# Shaping a nanobody against the MHD1 domain of C11E3.02c

Target, the MHD1 domain of the uncharacterized *Schizosaccharomyces pombe* protein C11E3.02c: KDMLEIYSDLKQMIHVLQEYHNEEYRIGSFEGFFQPFIDSWLDNVEASAEQWFLRSLEKDNFDENSSEGQYSSSIVDLFHAFHQAFRTLEGFEWEDDLANARFFTRFFRVIYIVLSKYTQWT

Starting nanobody: EVQLVESGGGLVQPGGSLRLSCAASGFTFSDANLSWVRQAPGKGLEWIGEINTTGTTKYNPSLKSLVTISRDNSKNTLYLQMNSLRAEDTATYYCTALDFWGGDTFTLRFYWGQGTTVTVSS

Predicted structure:
């Protein structure tokens, strides 16, 4: 089971309940419950991204004379991982704009740090 | 298959203490952030706190003085120590895992247990 699917189904149900029952089922309270889990995920992305990058460099160093002349396979894998993480964060469709901006700011800061280290390596 | 099995719930007197356990299998326990969540009868879900892969904890500020989260990676077990229990602590307690296994992806995998019930009553 994918957390994004569960989250999206529950969010849709809350919106339906708000429409049919004319009751205030606050989407903010639902989002607030999931916020520490999103933050925990971002903490781990921050902590893991550097190690994943370093591991990718070790692979490329061992294959320095490989036939791949343009781009290392490690950087392609890294961008693919960043793209998947971005789609996950985007897929939450977080309605609290300030929290959403904070999540993306943290995410892009991780990407910036990793890419800065990569350019220093070359 | 992933399993999270809580135990240690039961009836306890006000002012008492209780330690809950969560036995985990089906994923690399040491690579996951682990959390406790509770739900009182008729209420919403409440995040209690988390413990990351290095043992650093974060707590819901309203519960910080009452709970301690710990993990034993050699036993694949998460613990929740609760002290000075009150009637409002009556709830079903769930353990959760955010499995970041961050190597080739930053996939967000989220697991829940079935829960264990704690009743605080005279």
């Amino acid at each position: 089971k994918d957390m994004l699917e569960i989250y999206s189904d529950l969010k849709q149900m809350i919106h339906v309940l708000q429409e049919y029952h004319n009751e205030e089922y606050r989407i903010g309270s639902f989002e607030g419950f999931f916020q520490p889990f999103i933050d925990s995920w971002l903490d781990n992305v921050e902590a893991s991204a550097e190690q994943w990058f370093l591991r990718s460099l070790e692979k490329d160093n061992f294959d320095e004379n490989s036939s791949e002349g343009q781009y290392s396979s490690s950087i392609v894998d890294l961008f693919h991982a960043f793209h998947q993480a971005f789609r996950t964060l985007e897929g939450f469709e977080w309605e609290d704009d300030l929290a959403n901006a904070r999540f993306f700011t943290r995410f892009f800061r991780v990407i910036y740090i990793v890419l800065s280290k990569y350019t220093q390596w070359t | 298959e992933v399993q999270l099995v809580e135990s240690g719930g039961g009836l306890v007197q006000p002012g008492g203490s209780l330690r809950l356990s969560c036995a985990a299998s089906g994923f690399t326990f040491s690579d996951a952030n682990l959390s406790w969540v509770r739900q009182a009868p008729g209420k919403g879900l409440e995040w209690i706190g988390e413990i990351n892969t290095t043992g650093t904890t974060k707590y819901n500020p309203s519960l910080k003085s009452l709970v301690t989260i710990s993990r034993d990676n050699s036993k694949n077990t998460l613990y929740l120590q609760m002290n000075s229990l009150r009637a409002e602590d009556t709830a079903t307690y769930y353990c959760t895992a955010l499995d970041f296994w961050g190597g080739d992806t930053f996939t967000l995998r989220f697991y829940w247990g079935q829960g264990t019930t704690v009743t605080v009553s005279s």

The site is mostly helical and largely hydrophobic. The nanobody's framework covers target Phe33, Pro36 and Phe37, while CDR1 and CDR2 make polar contacts with target Ser40 and Asp43. CDR3 stretches from target Met3 across Trp41 to a patch that includes target Val45, Ala81 and Phe82.

Numbering is sequential along each chain rather than by an antibody scheme, and residues belong to the nanobody unless marked as the target's. All structures, and all judgments of whether a mutation strengthens, weakens or maintains binding, are computed rather than measured. Each design is made from the best one so far, called the baseline, and compared with it.

## 1. What does Thr105→Ser do?

This design ranks better and becomes the baseline. Losing a methyl group in CDR3 trades a glancing contact with target Ala81 for one with target Trp52. The nanobody also shifts, and Asn33 loses its hydrogen bond to target Ser40. These contacts do not readily explain the gain.

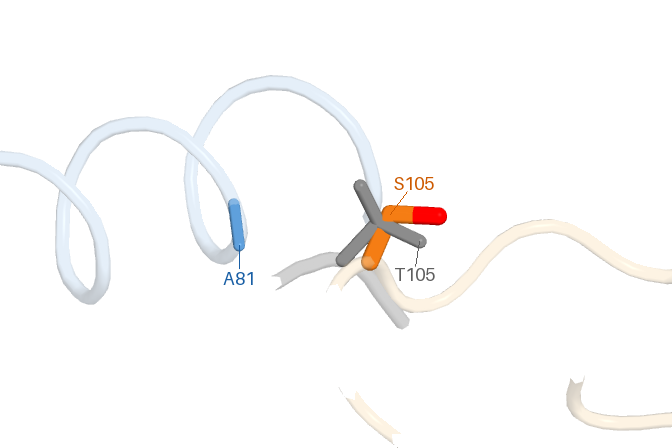
Thr105→Ser beside target Ala81, with the old side chain gray, the new one orange and the target residue blue. In every panel, a dashed line is a polar contact in that particular model; only those that persist from model to model count as bonds in the text.

## 2. How does Thr54→Gly/Ser105→Thr/Arg109→Met fare?

It ranks far worse, and no reliable binding arrangement emerges. In the baseline, Thr54 has no steady contact, Ser105 grazes target Trp52, and Arg109 grazes target Lys1 and Asp2. The design undoes the previous mutation and removes a charge, but such light contacts single out no cause.

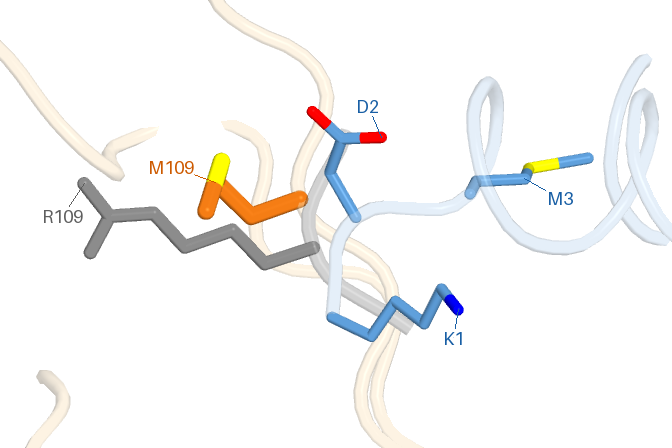
Arg109→Met near target Lys1, Asp2 and Met3.

## 3. What follows from Phe100→Ile?

Predicted affinity is far lower, and the nanobody cannot be placed with confidence. Phe100 lies against target Trp41 and Asn44. A branched aliphatic side chain probably cannot replace the broad face of its ring, so hydrophobicity alone seems insufficient here.

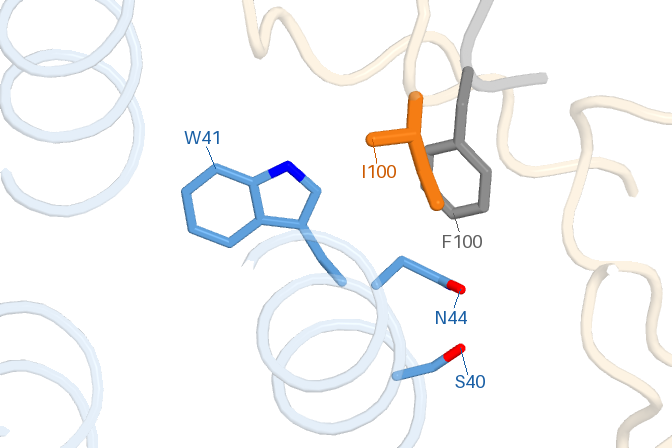
Phe100→Ile with target Ser40, Trp41 and Asn44.

## 4. What is the effect of Asp104→Gly?

The modelled interface deteriorates. Asp104 only brushes target Trp52, and glycine makes similarly light contact with target Trp52, Arg55 and Ala81. However, the nanobody shifts: Asn33 regains its hydrogen bond, but Phe106 leaves target Ala49 and Phe82, and Trp47 leaves target Phe33. Glycine's flexibility may loosen packing elsewhere in this version of the nanobody.

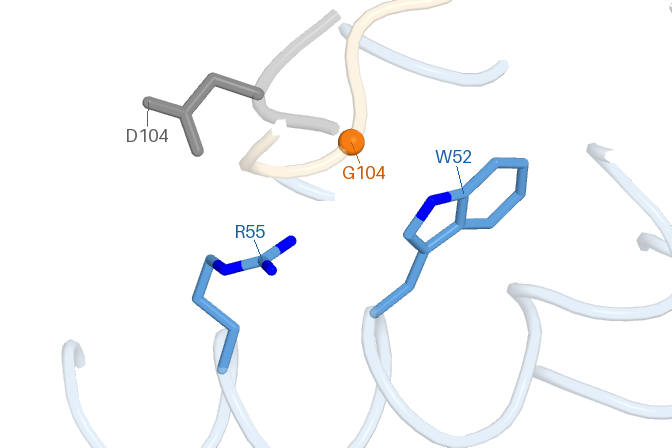
Asp104→Gly near target Trp52 and Arg55.

## 5. What happens with Leu108→Ala?

This mutation is predicted to boost binding greatly, and it joins Ser105 in the baseline. Leucine rests against target Met3 and Trp41, whereas alanine makes a backbone-to-backbone hydrogen bond with target Met3. Phe110 gains a similar bond with target Lys1, and Asn33 bonds to target Ser40 again. The smaller side chain probably lets the two backbones come close enough to pair.

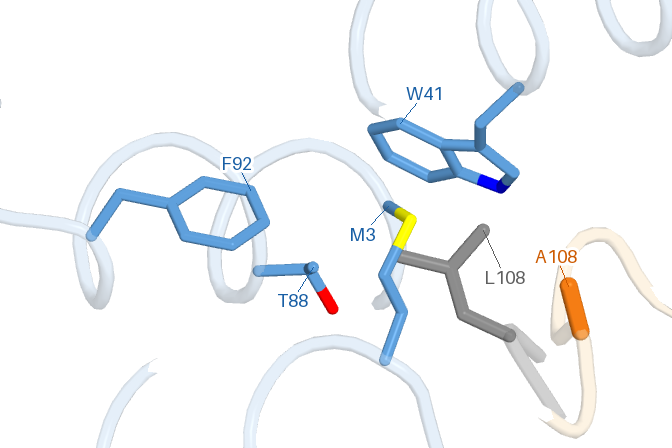
Leu108→Ala among target Met3, Trp41, Thr88 and Phe92.

## 6. Where does Thr96→Tyr/Leu98→Gln/Phe106→Leu rank?

It ranks far worse, with no dependable model of the complex. In the baseline, Thr96 skims target Phe37, and Leu98 meets target Met3 and Phe37. Phe106 occupies a hydrophobic pocket formed by target Val45, Ala49, Trp52, Leu78, Ala81, Phe82 and Ala85. Extra bulk at 96, polarity at 98 and the lost ring at 106 could each contribute.

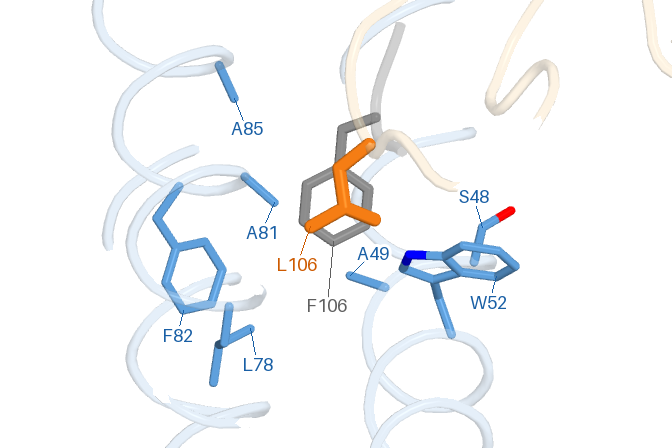
Phe106→Leu with target Ala49, Trp52, Leu78, Phe82 and their neighbors.

## 7. What does Phe100→Tyr/Ser105→Leu/Phe106→Met do?

The combination is predicted to be very harmful, leaving the nanobody's placement uncertain. It adds a hydroxyl to the ring beside target Trp41 and Asn44, enlarges the residue grazing target Trp52, and replaces the pocket's phenyl ring with a flexible chain. Disturbing both aromatic contacts may be costly, but the effects cannot be separated.

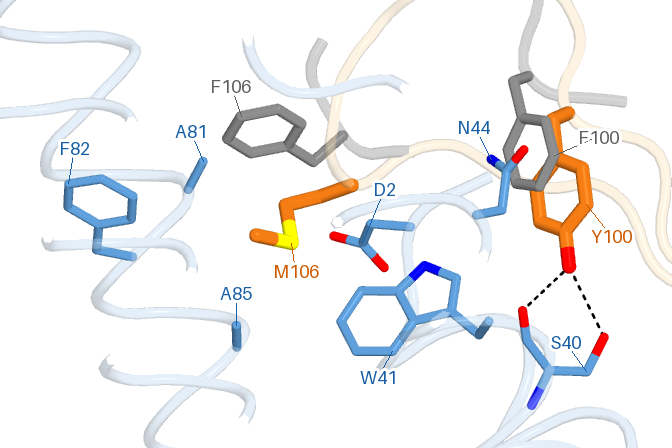
Phe100→Tyr/Phe106→Met with target residues including Trp41, Asn44, Ala81 and Phe82.

## 8. How does Gly103→Trp/Phe106→Val/Ala108→Tyr compare?

Predicted affinity is lower. Gly103 hardly reaches the target, while tryptophan lies against target Arg55, Asp77 and Ala81. Val106 keeps a backbone hydrogen bond to target Trp41 but loses much of the pocket. Tyr108 contacts target Leu4 and Trp41 but lacks the backbone bond to target Met3. The new packing apparently does not repay these losses.

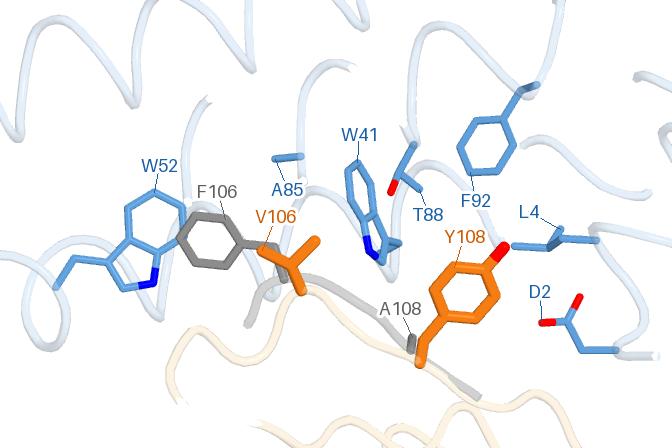
Phe106→Val/Ala108→Tyr with target residues including Leu4, Trp41, Trp52 and Ala85.

## 9. What comes of Leu98→Gln/Asp104→Gly/Ala108→Asp?

These mutations are predicted to diminish binding. Gln98 hydrogen-bonds to the backbone of target Phe37 but loses target Met3, and Gly104 gives up the baseline's salt bridge to target Arg55. Asp108 touches target Trp41 and bonds to the backbone of target Met3, replacing the backbone-to-backbone pairing. Burying polar groups on this greasy surface may cost more than their bonds return.

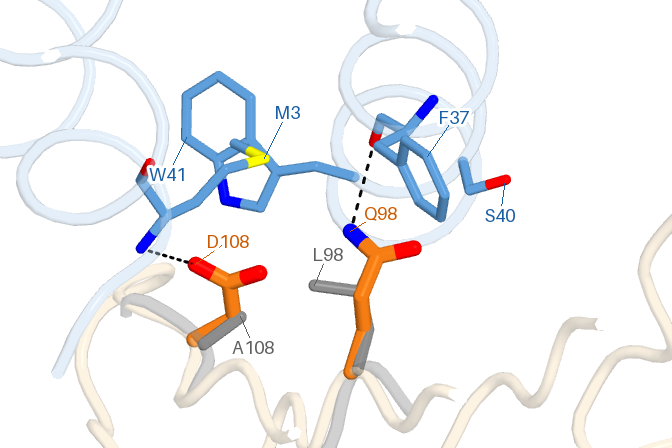
Leu98→Gln/Ala108→Asp near target Met3, Phe37, Ser40 and Trp41.

## 10. How does Thr54→Gly/Leu98→Asp/Thr107→Val fare?

The design ranks far worse and yields no trustworthy complex. Neither threonine has a steady target contact, whereas Leu98 sits against target Met3 and Phe37. A charge in that hydrophobic spot is the likeliest cause, though it is not tested alone.

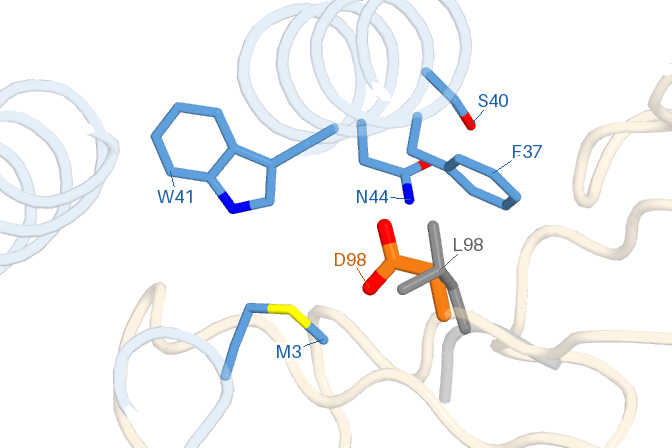
Leu98→Asp with target Met3, Phe37, Trp41 and their neighbors.

## 11. What is the effect of Glu50→Ser?

Predicted affinity falls sharply, and no binding arrangement is convincing. Glu50, in CDR2, lies near the like charge of target Asp43, so removing it might look attractive. Yet it also hydrogen-bonds to target Ser40, which serine may be too short to reach. That bond may matter more than the repulsion.

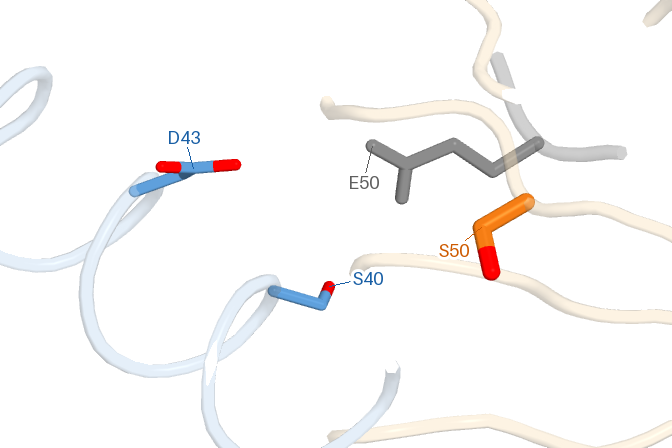
Glu50→Ser beside target Ser40 and Asp43.

## 12. What happens with Trp101→Gly/Asp104→Gly/Phe110→Met?

The modelled interface improves, and all three mutations enter the baseline. Position 101 has no steady contact before or after, and Gly104 exchanges the salt bridge to target Arg55 for a light touch on target Trp52. Met110 keeps the backbone bond to target Lys1 and the packing against target Ile6 and Phe37, while adding target Met3 and Phe34.

No single mutation can take the credit. Asp104→Gly ranks worse alone in design 4, so either its context matters or its partners offset it.

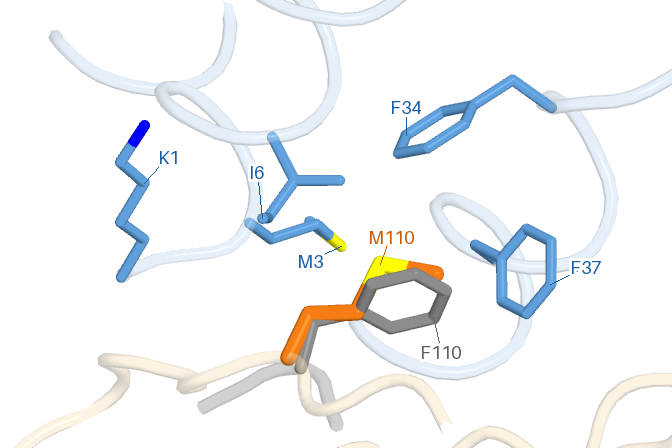
Phe110→Met among target Lys1, Met3, Ile6, Phe34 and Phe37.

## 13. Where does Asn33→Gln/Thr107→Phe/Met110→Trp rank?

It ranks far worse, without a reliable placement on the target. In the baseline, Asn33 just reaches target Ser40, Thr107 grazes target Trp41, and Met110 nestles among hydrophobic side chains. All three replacements are larger, so crowding is a plausible explanation.

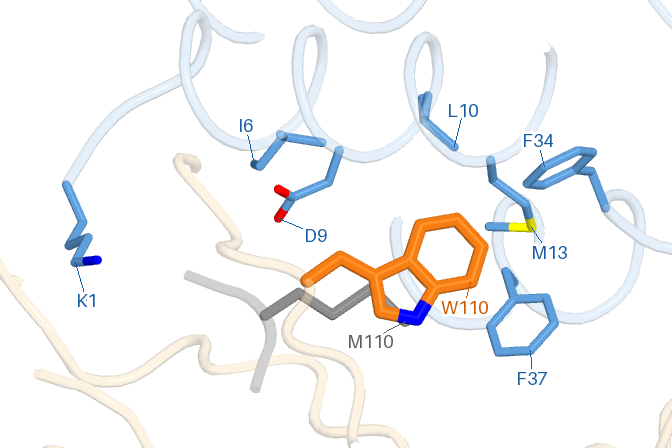
Met110→Trp with target residues including Ile6, Leu10, Phe34 and Phe37.

## 14. What does Phe100→Trp do?

The mutation is predicted to be harmless, with no clear gain, so the baseline keeps Phe100. Tryptophan retains the contacts with target Trp41 and Asn44 and adds target Ser40. Set beside isoleucine in design 3, this suggests that an aromatic face matters more than its exact size.

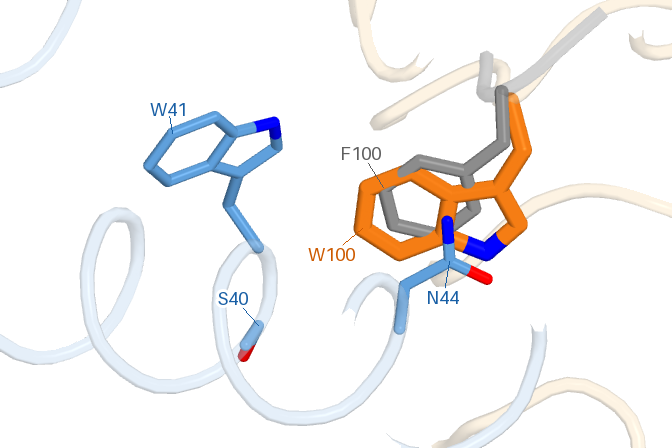
Phe100→Trp beside target Ser40, Trp41 and Asn44.

## 15. How does Thr54→Gly/Arg109→Asn/Met110→Phe compare?

Predicted affinity is about the same, and the baseline stands. Position 54 still has no steady contact, Asn109 lies against target Lys1 as arginine does, and Phe110 keeps methionine's partners. Gln39 gains a hydrogen bond to target Tyr25 without evident benefit. Gly54 is tolerated here, making it a less likely culprit in designs 2 and 10.

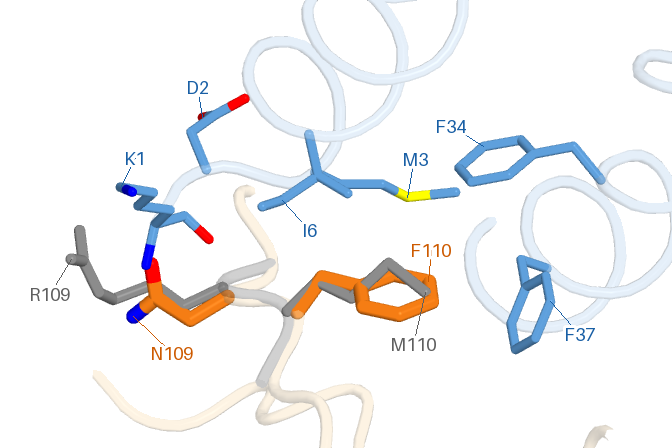
Arg109→Asn/Met110→Phe with target residues including Lys1, Met3, Ile6 and Phe37.

## 16. What does Met110→Phe do alone?

It ranks about level with the baseline, which retains Met110. Phenylalanine preserves the backbone bond to target Lys1 and the contacts with target Ile6 and Phe37, but here misses target Met3 and Phe34. Since this reversal changes so little, the gain in design 12 probably does not rest on methionine's extra contacts.

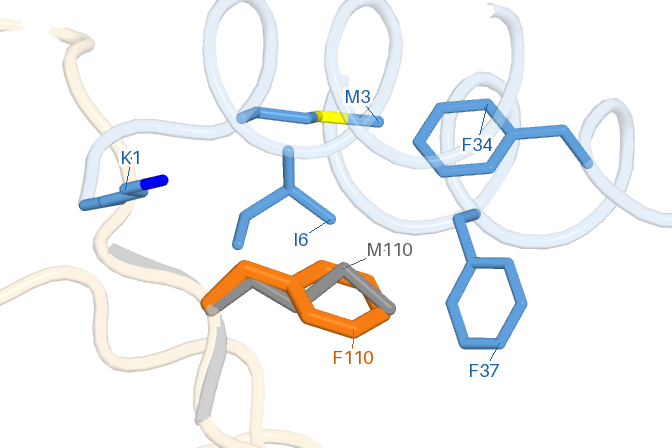
Met110→Phe among target Lys1, Met3, Ile6, Phe34 and Phe37.

## 17. What follows from Phe106→Val?

This mutation is predicted to be harmful. Valine keeps the backbone bond to target Trp41 and touches target Trp52, Ala81, Gln84 and Ala85, but loses target Val45, Ala49, Leu78 and Phe82. It seems too short to fill the pocket, and new contacts elsewhere, including a backbone bond from Gly103 to target Trp52, do not compensate.

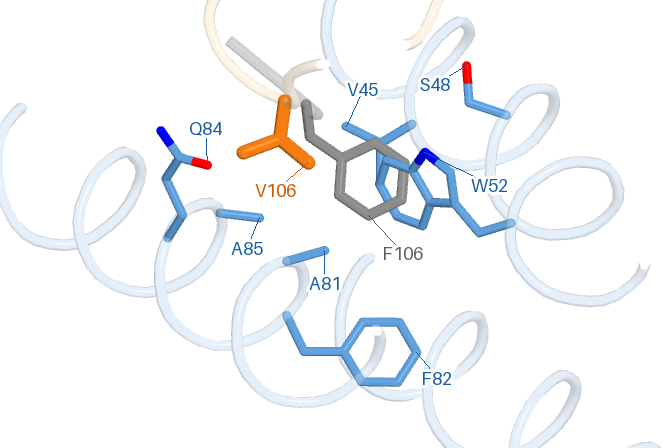
Phe106→Val with target Val45, Trp52, Phe82, Gln84 and their neighbors.

## 18. How does Met110→Trp fare alone?

The modelled interface deteriorates. Tryptophan keeps the backbone bond to target Lys1 and contacts target Ile6, Phe33, Phe34 and Phe37, while both it and Leu98 lose target Met3. Design 16 loses those same contacts harmlessly, so the bulk of the double ring is the more plausible cause.

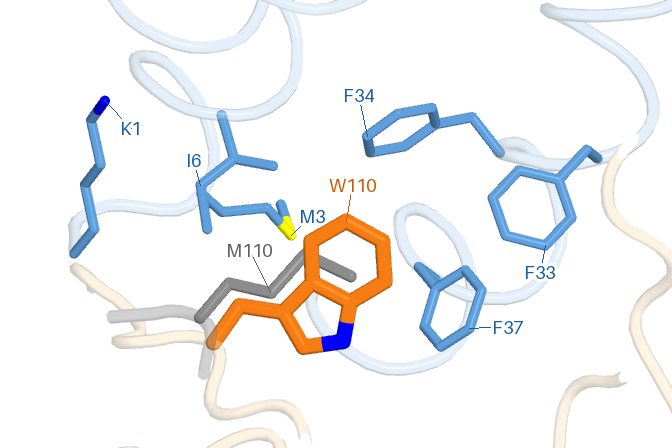
Met110→Trp with target residues including Met3, Ile6, Phe33 and Phe37.

## 19. What happens with Leu98→Trp?

The mutation is predicted to diminish binding greatly. Position 98 leaves target Met3 and Phe37 for target Ile6, Leu10 and Trp41, and the nanobody shifts. Despite new framework contacts, Ser35 loses target Phe37, Trp47 loses target Phe33, and Glu50 loses its bond to target Ser40. The large ring probably forces the rest of the interface out of position.

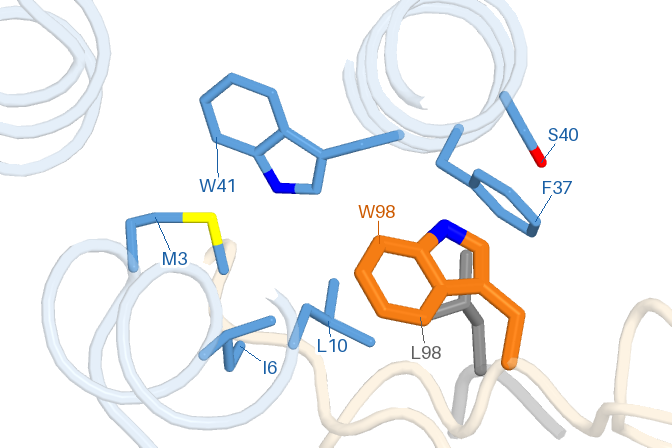
Leu98→Trp with target residues including Met3, Ile6, Leu10, Phe37 and Trp41.

## The resulting nanobody

Design 12 is the best overall, carrying Trp101→Gly/Asp104→Gly/Thr105→Ser/Leu108→Ala/Phe110→Met, all in CDR3. It ranks far better than the starting nanobody, and its interface is predicted with confidence.

Final sequence: EVQLVESGGGLVQPGGSLRLSCAASGFTFSDANLSWVRQAPGKGLEWIGEINTTGTTKYNPSLKSLVTISRDNSKNTLYLQMNSLRAEDTATYYCTALDFGGGGSFTARMYWGQGTTVTVSS

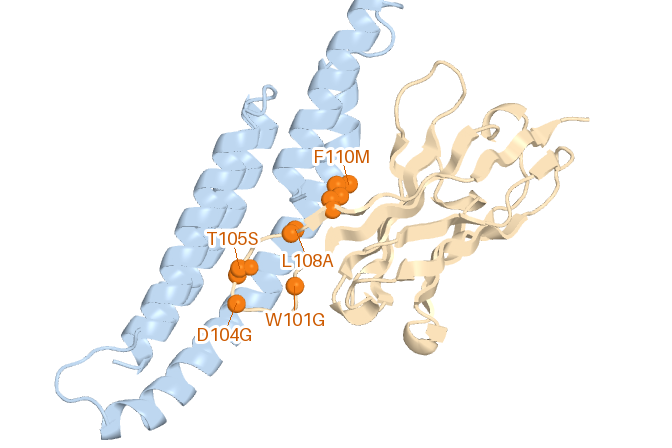
The whole final complex, with the target pale blue, the nanobody pale orange and side chains that differ from the start as orange spheres.

## What this target wants from a binder

The predictions favor hydrophobic CDR3 side chains sized to their sites. Phenylalanine suits position 106, in the pocket around target Trp52 and Phe82. Phenylalanine or tryptophan suits 100, against target Trp41 and Asn44. Near target Met3 and Phe37, leucine is favored at 98, and methionine or phenylalanine at 110.

They also favor a small residue at 108, where alanine appears to let CDR3 pair with the backbone of target Lys1 and Met3. Serine is preferred over threonine at 105, while the glycines at 101 and 104 are supported only in combination.

Outside CDR3, the models favor keeping Glu50 for its hydrogen bond to target Ser40. They also show Lys58 forming a salt bridge with target Asp43, and Val37, Leu45, Trp47 and Trp112 covering target Phe33, though no mutation tests these residues.

The predictions argue against isoleucine at 100, valine at 106, serine at 50 and tryptophan at 98 or 110. Less certainly, because the evidence comes from combined mutations, they disfavor polar or charged side chains at 98 and 108.